# Side-chain chemistry at the interface of a minibinder and a PHA accumulation regulator

The target is a bacterial PHA accumulation regulator DNA-binding N-terminal domain-containing protein. Its largely helical site mixes aliphatic and aromatic side chains with charged ones, so a binder must cover an uneven nonpolar surface while accommodating the charges beside it.

Target sequence: MLEEKGTLPFGIERDGAVHRKYTLREQLVCDAIEVFDSDDAERAGKSDSFFGVCVMAQRLSVDGIPQEEITTALLMTMRQTDFNELAAADKRLEEKRRTFRGAAEAAAKAPDSVGEAGA

Starting minibinder: SDDDVVDIIKFAIKYIIGIPEVAEAFREFLRTNPPTLANIVRFLQEKGPASPEYEAELEEFAKRA

This is the structural model for those sequences.
């Protein structure tokens, strides 16, 4: 599973402590299904940006914060600078995914062609 | 692919979440069937609204299935 790790510029406050270290995993099919099953589904159907926040909330973990507290509502309250860091991490994940897909496609084509070229 | 399935779920949220009976049927379908592009396209063709925009977009997914 592909992941990006980083540090939120401001961080999320919980019980008097500020938590900044995060991990963002790649998007899975179950993330989209969970949005459909959630109380946020209707709004997510009307806004691509809001759908993205809902999915982000399921993909994000923050050291020191229980996963059940990483909700769409929490992410909607983040400072713009912290959210921009998550968006940048998401772009890095997408680039990794495309590089992995490109290498897999090249490998799938290469066995016969490489052998013939080597001969 | 996983990207196609994510995209069609987002499509379903856009068009069917506001139709309570269809949305509930889709939740049950997802609980009891493999979430493949082909399976979801089939469900949405059978149960979804009869609007030109919906049908046109769904046909694009059907070509990928």
């Amino acid at each position: 599973m592909l992941e990006e790790k980083g540090t939120l510029p401001f961080g999320i406050e919980r019980d008097g402590a500020v938590h900044r270290k995060y991990t963002l995993r790649e998007q899975l099919v179950c993330d989209a299904i969970e949005v459909f099953d959630s109380d946020d589904a209707e709004r997510a159907g009307k806004s691509d940006s809001f759908f993205g926040v809902c999915v982000m909330a399921q993909r994000l973990s923050v050291d020191g914060i229980p996963q059940e507290e990483i909700t769409t509502a929490l992410l909607m309250t983040m400072r713009q600078t912290d959210f921009n860091e998550l968006a940048a991490a998401d772009k890095r994940l997408e680039e990794k995914r495309r590089t992995f897909r490109g290498a897999a496609e090249a490998a799938a084509k290469a066995p016969d062609s490489v052998g013939e070229a080597g001969a | 692919s996983d990207d196609d399935v994510v995209d069609i779920i987002k499509f379903a949220i856009k068009y069917i979440i506001g139709i309570p009976e269809v949305a509930e049927a889709f939740r049950e379908f997802l609980r009891t069937n493999p979430p493949t592009l082909a399976n979801i396209v089939r469900f949405l063709q059978e149960k979804g609204p009869a609007s030109p925009e919906y049908e046109a977009e769904l046909e694009e997914f059907a070509k990928r299935a």

Initially, binder Ile9 lies against target Ala32 and Ile33, and binder Ile13 against target Val35, Phe36, Gly45 and Phe51. The binder's second helix also meets Phe36, while its Asp3, Lys10 and Arg27 form salt bridges with target Arg97, Asp48 and Asp37, respectively.

All structures and binding outcomes here are computed, and none is measured. Each mutant carries one substitution and is compared with the parent, the best design up to that point.

## 1. Ile13Pro

The binder bearing Ile13Pro is predicted to bind less well than the parent. Isoleucine reaches target Val35, Phe36, Gly45 and Phe51 from the first helix, whereas the mutant cannot be placed reliably on the target. Proline lacks a backbone amide hydrogen and probably distorts this helix while also removing nonpolar bulk.

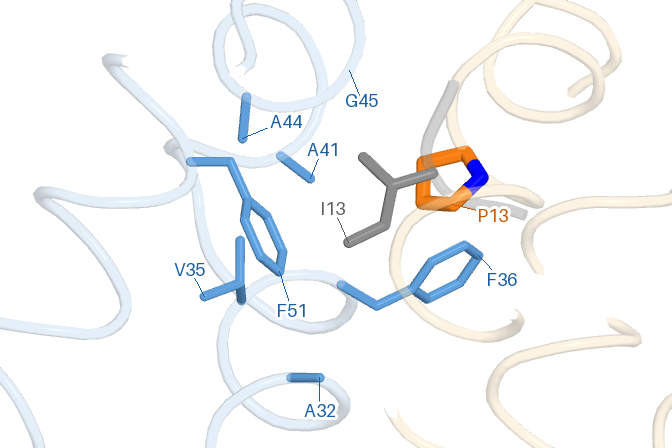
Ile13Pro laid onto the parent's pose near target Val35, Phe36 and Phe51, with the old side chain gray, the new one orange and target residues blue. These views use one predicted model apiece and draw its polar contacts as dashes; the text counts only contacts that most of the models share.

## 2. Ile17Ala

For predicted binding, Ile17Ala is essentially inconsequential. In the loop after the first helix, isoleucine touches target Phe36, Ala41 and Glu42, while alanine retains only Phe36. The extra carbons apparently contribute little in this parent, which stays unchanged.

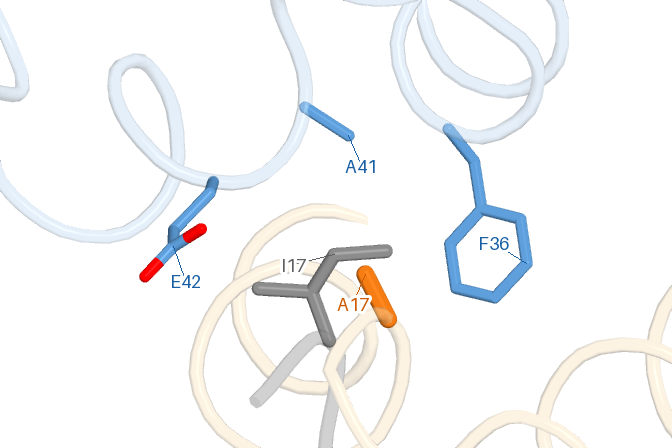
Ile17Ala beside target Phe36, Ala41 and Glu42.

## 3. Arg27Lys

Modelled binding after Arg27Lys remains about level with the parent. Lysine preserves the second helix's contact with target Phe36 but loses the salt bridge to Asp37. That ion pair may be worth little, as is common where water competes for the charges. Arginine is retained.

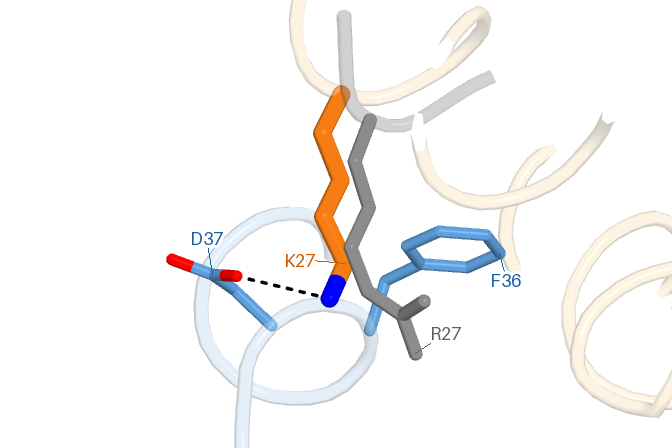
Arg27Lys with target Phe36 and Asp37.

## 4. Ile13Met

The Ile13Met mutant is predicted to hold the target far better than the parent. Methionine keeps the contacts with target Val35, Phe36 and Phe51 and exchanges Gly45 for Ala44. Its longer, unbranched chain probably conforms to this nonpolar patch more readily than β-branched isoleucine, and it also favors a helical backbone. This mutant becomes the parent.

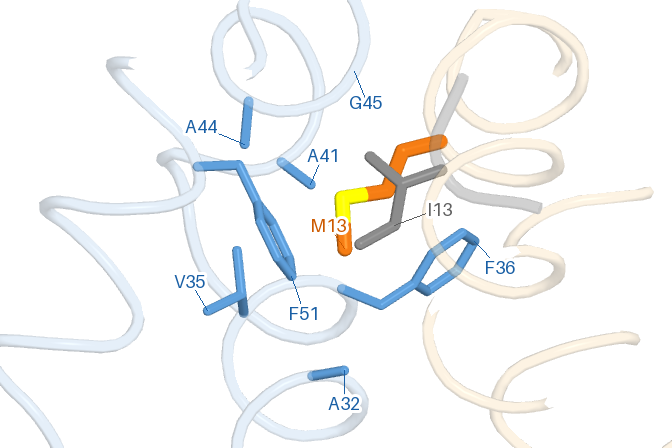
Ile13Met among target Val35, Phe36, Ala44, Gly45 and Phe51.

## 5. Met13Ala

Met13Ala is computed to be harmful to binding. Alanine touches only target Phe36, giving up Val35, Ala44 and Phe51. New contacts from binder Val6 to target Ala32 and binder Lys14 to target Gly45 do not compensate. Since alanine also suits helices, methionine's advantage seems to lie in its reach.

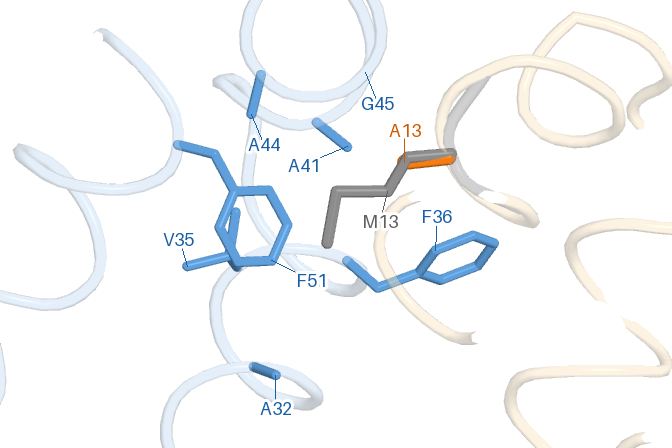
Met13Ala with target Val35, Phe36, Ala44 and Phe51.

## 6. Ile9Leu

In the model, binding declines after Ile9Leu. Isoleucine in the first helix spans target Ala32, Ile33 and Phe36, but leucine meets only Ala32, although binder Lys14 gains contact with target Gly45. As the two residues are isomers, the position of the branch probably matters more than overall hydrophobicity.

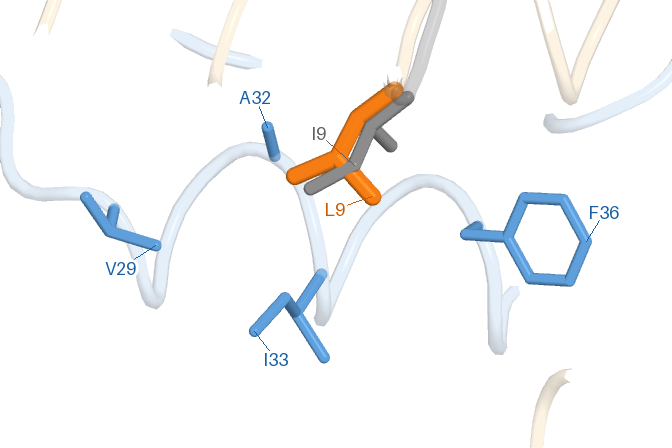
Ile9Leu next to target Ala32, Ile33 and Phe36.

## 7. Val6Phe

With Val6Phe, the binder is expected to bind far more strongly than the parent. Valine, early in the first helix, reaches only target Phe51, whereas phenylalanine also meets Gln27, Asp31, Ala32 and Val55. The ring plausibly fills a hollow that valine leaves open. Binder Asp2 also gains a salt bridge to target Arg101, and binder Met13 reaches target Ala41. Phe6 is carried forward alongside Met13.

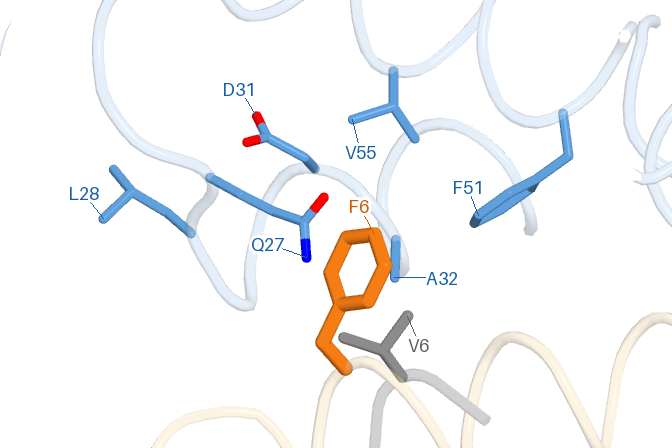
Val6Phe among target Gln27, Asp31, Ala32, Phe51 and Val55.

## 8. Ile9Met

Ile9Met is detrimental to predicted binding. Methionine touches the same target residues as isoleucine, namely Ala32, Ile33 and Phe36. Elsewhere, binder Arg27 and Pro35 gain contacts, but the Asp3 salt bridge to target Arg97 disappears, and Val5 and Phe6 leave target Val29 and Asp31, respectively. Isoleucine's compact branched shape may seat the start of the helix better.

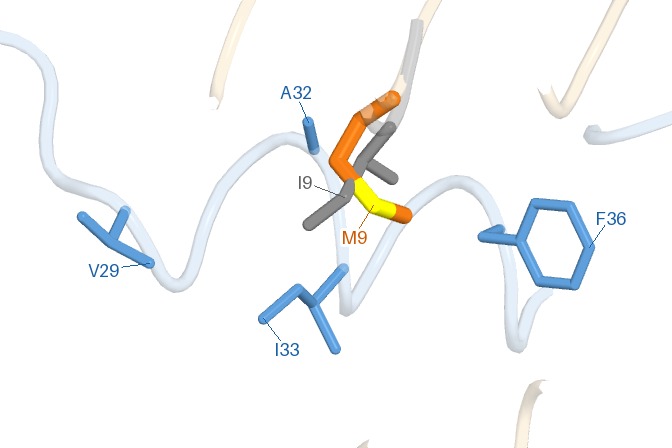
Ile9Met with target Val29, Ala32, Ile33 and Phe36.

## 9. Ile17Ala

Relative to the parent, modelled binding rises after Ile17Ala. Alanine now keeps all of isoleucine's contacts, with target Phe36, Ala41 and Glu42, so these alone do not explain the gain. With Phe6 and Met13 present, a small side chain may let the loop settle closer. A previously neutral substitution is thus adopted in a new background.

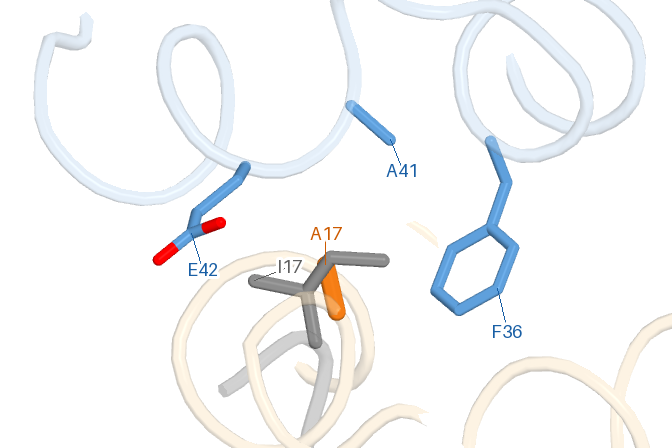
Ile17Ala against target Phe36, Ala41 and Glu42.

## 10. Phe6Trp

The binder carrying Phe6Trp is predicted to bind far less well than the parent. Tryptophan keeps target Gln27, Ala32, Phe51 and Val55 and adds Leu28 and Asp31, but binder Asp3 loses its salt bridge to target Arg97. The indole may be too large for the hollow, displacing the helix even as it touches more surface.

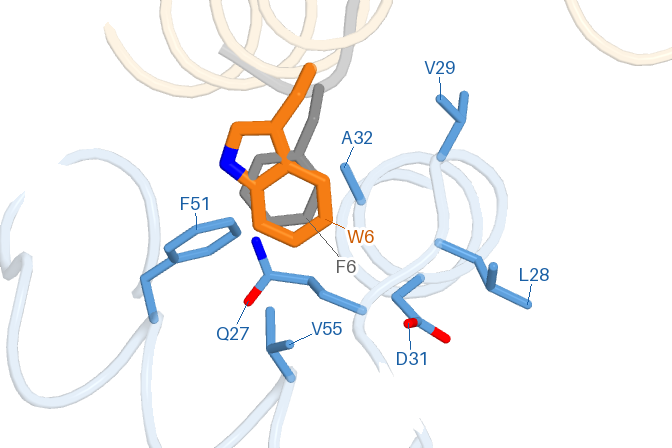
Phe6Trp among target Gln27, Leu28, Asp31, Ala32, Phe51 and Val55.

## 11. Phe6Met

For computed binding, Phe6Met is very harmful. Methionine reaches the same target residues as the ring, yet binder Val5 loses target Val29 and binder Met13 loses target Ala41 and Gly45. Binder Ile9 and Lys14 gain contacts without offsetting this. A flat, rigid ring of the appropriate size probably braces the helix better than a flexible chain.

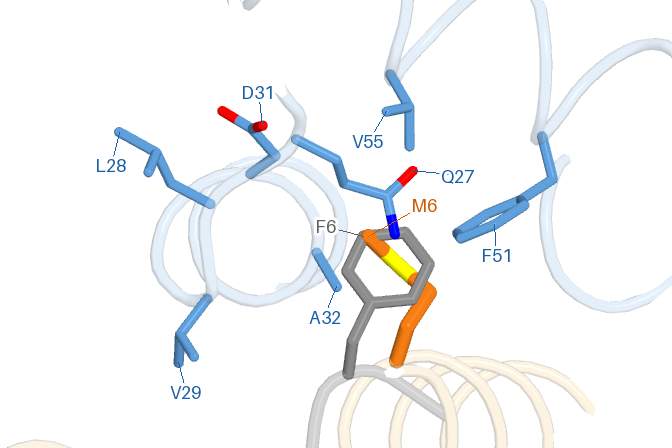
Phe6Met with target Gln27, Ala32, Phe51 and Val55.

## 12. Ala17Phe

According to the model, binding falls steeply after Ala17Phe. The loop still meets target Phe36, Ala41 and Glu42. However, binder Ala23 loses contact with Phe36, and binder Arg27 loses its hydrogen bond to that residue's backbone. The ring probably pushes the second helix away, consistent with limited room at position 17.

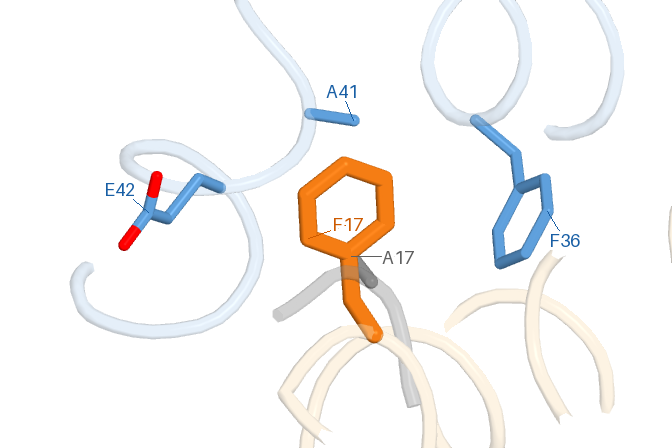
Ala17Phe beside target Phe36, Ala41 and Glu42.

## 13. Ala12Tyr

The Ala12Tyr mutant is expected to bind much more weakly than the parent. Alanine in the first helix only grazes target Phe36, and with tyrosine no dependable arrangement of the complex emerges. The phenol ring may crowd Phe36 or the binder's own core, so slight contact need not imply spare room.

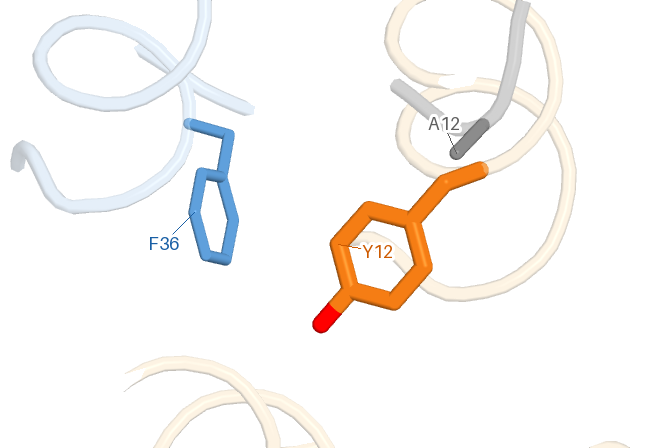
Ala12Tyr near target Phe36.

## 14. Lys14Gln

Lys14Gln makes little difference to predicted binding. Both side chains merely brush target Gly45 from the first helix, suggesting that the positive charge is dispensable here. The parent keeps lysine.

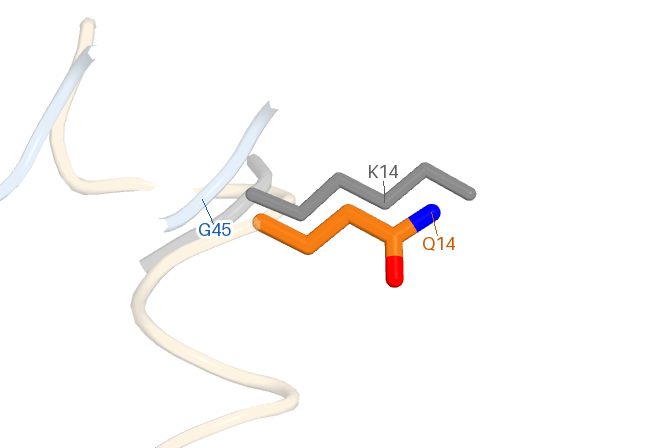
Lys14Gln beside target Gly45.

## 15. Lys14Asp

Computed binding moves downward after Lys14Asp. Where lysine scarcely meets target Gly45, aspartate rests against it and forms both a salt bridge and a backbone hydrogen bond with target Lys46. These gains do not explain the result. Aspartate's poor helix propensity, or repulsion from the site's acidic residues, may outweigh them.

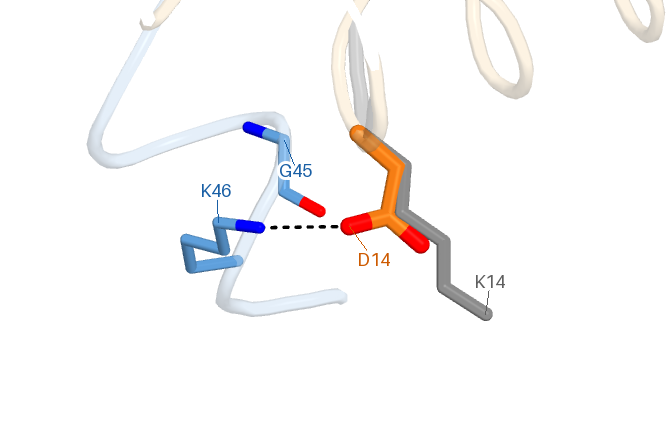
Lys14Asp with target Gly45 and Lys46.

## 16. Ile9Leu

In the present background, the binder with Ile9Leu is predicted to bind far worse than the parent. Leucine again keeps target Ala32 and loses Ile33. Binder Met13 also shifts, gaining target Ala32 but leaving Ala41, Ala44 and Gly45. The shape at position 9 therefore appears to influence packing one helical turn away.

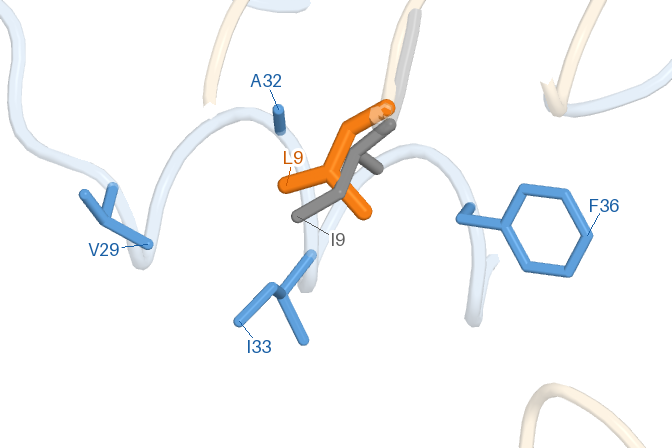
Ile9Leu beside target Ala32 and Ile33.

## 17. Met13Ser

Met13Ser is unfavorable for modelled binding. Methionine spans target Val35, Phe36, Ala41, Ala44, Gly45 and Phe51, whereas serine retains only Phe51. Like alanine, it presumably leaves the patch underfilled, and its hydroxyl is poorly suited to nonpolar surroundings.

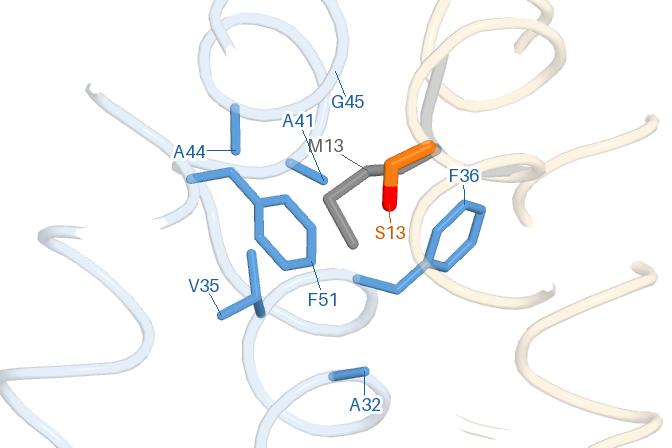
Met13Ser among target Val35, Phe36, Ala41, Ala44, Gly45 and Phe51.

## 18. Phe26Ile

The model places binding after Phe26Ile below that of the parent. Isoleucine still touches target Phe36 from the second helix, but binder Ile16, Ala17 and Ala23 all lose contact with it. The binder's aromatic ring probably organizes the cluster that cradles Phe36.

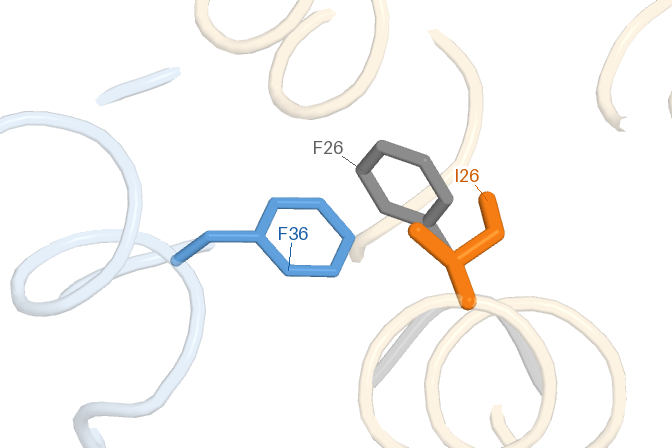
Phe26Ile against target Phe36.

## 19. Ala12Lys

The binder bearing Ala12Lys is predicted to bind far more weakly than the parent. Alanine's light contact with target Phe36 gives way to a complex whose geometry is uncertain. Since tyrosine behaves similarly despite different chemistry, excess size is the likely shared cause, perhaps compounded here by burial of a charge.

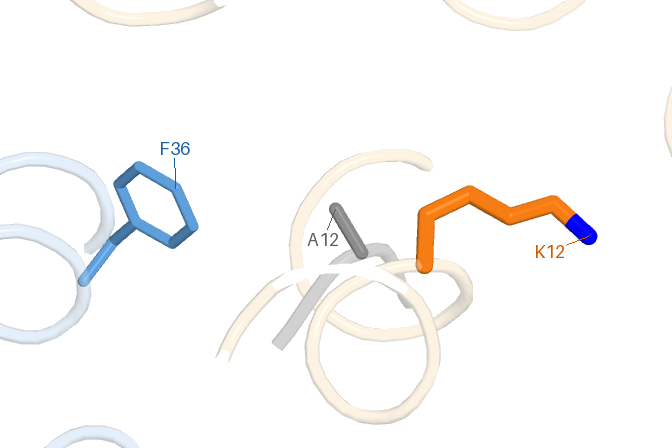
Ala12Lys near target Phe36.

## The resulting design and the preferences of the site

The best design overall combines Val6Phe, Ile13Met and Ile17Ala. It is predicted to bind far better than the starting minibinder, and its interface is modelled with confidence.

Final sequence: SDDDVFDIIKFAMKYIAGIPEVAEAFREFLRTNPPTLANIVRFLQEKGPASPEYEAELEEFAKRA

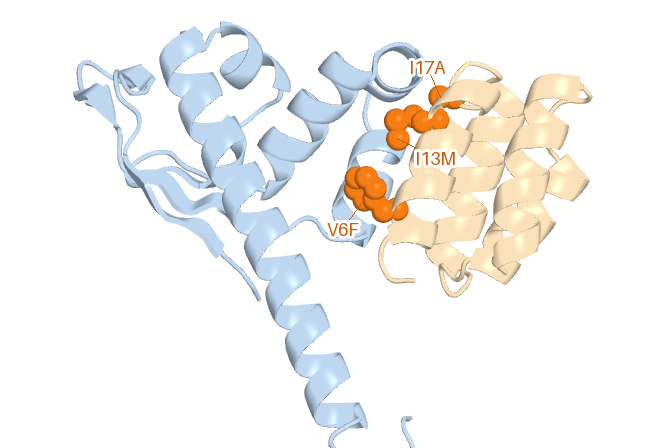
The final complex, with the target pale blue, the binder pale orange and side chains that differ from the start as orange spheres.

The predictions favor an interface carried by well-fitted nonpolar side chains along the binder's first helix. Position 6 prefers phenylalanine, against target Gln27, Ala32, Phe51 and Val55, over valine, methionine or tryptophan. Position 9 prefers β-branched isoleucine, against target Ala32 and Ile33, over leucine or methionine. Position 13 prefers long, flexible methionine between target Phe36 and Phe51, with isoleucine, short side chains and proline all less suitable.

Around target Phe36, the predictions favor an aromatic ring at binder position 26 and small residues at 12 and 17, where added bulk is very costly. Polar contacts appear less decisive: binder Arg27 can become lysine and Lys14 glutamine with little predicted effect, although aspartate at 14 is best avoided. Above all, the predictions discourage gaining contacts with a side chain that unseats its neighbors.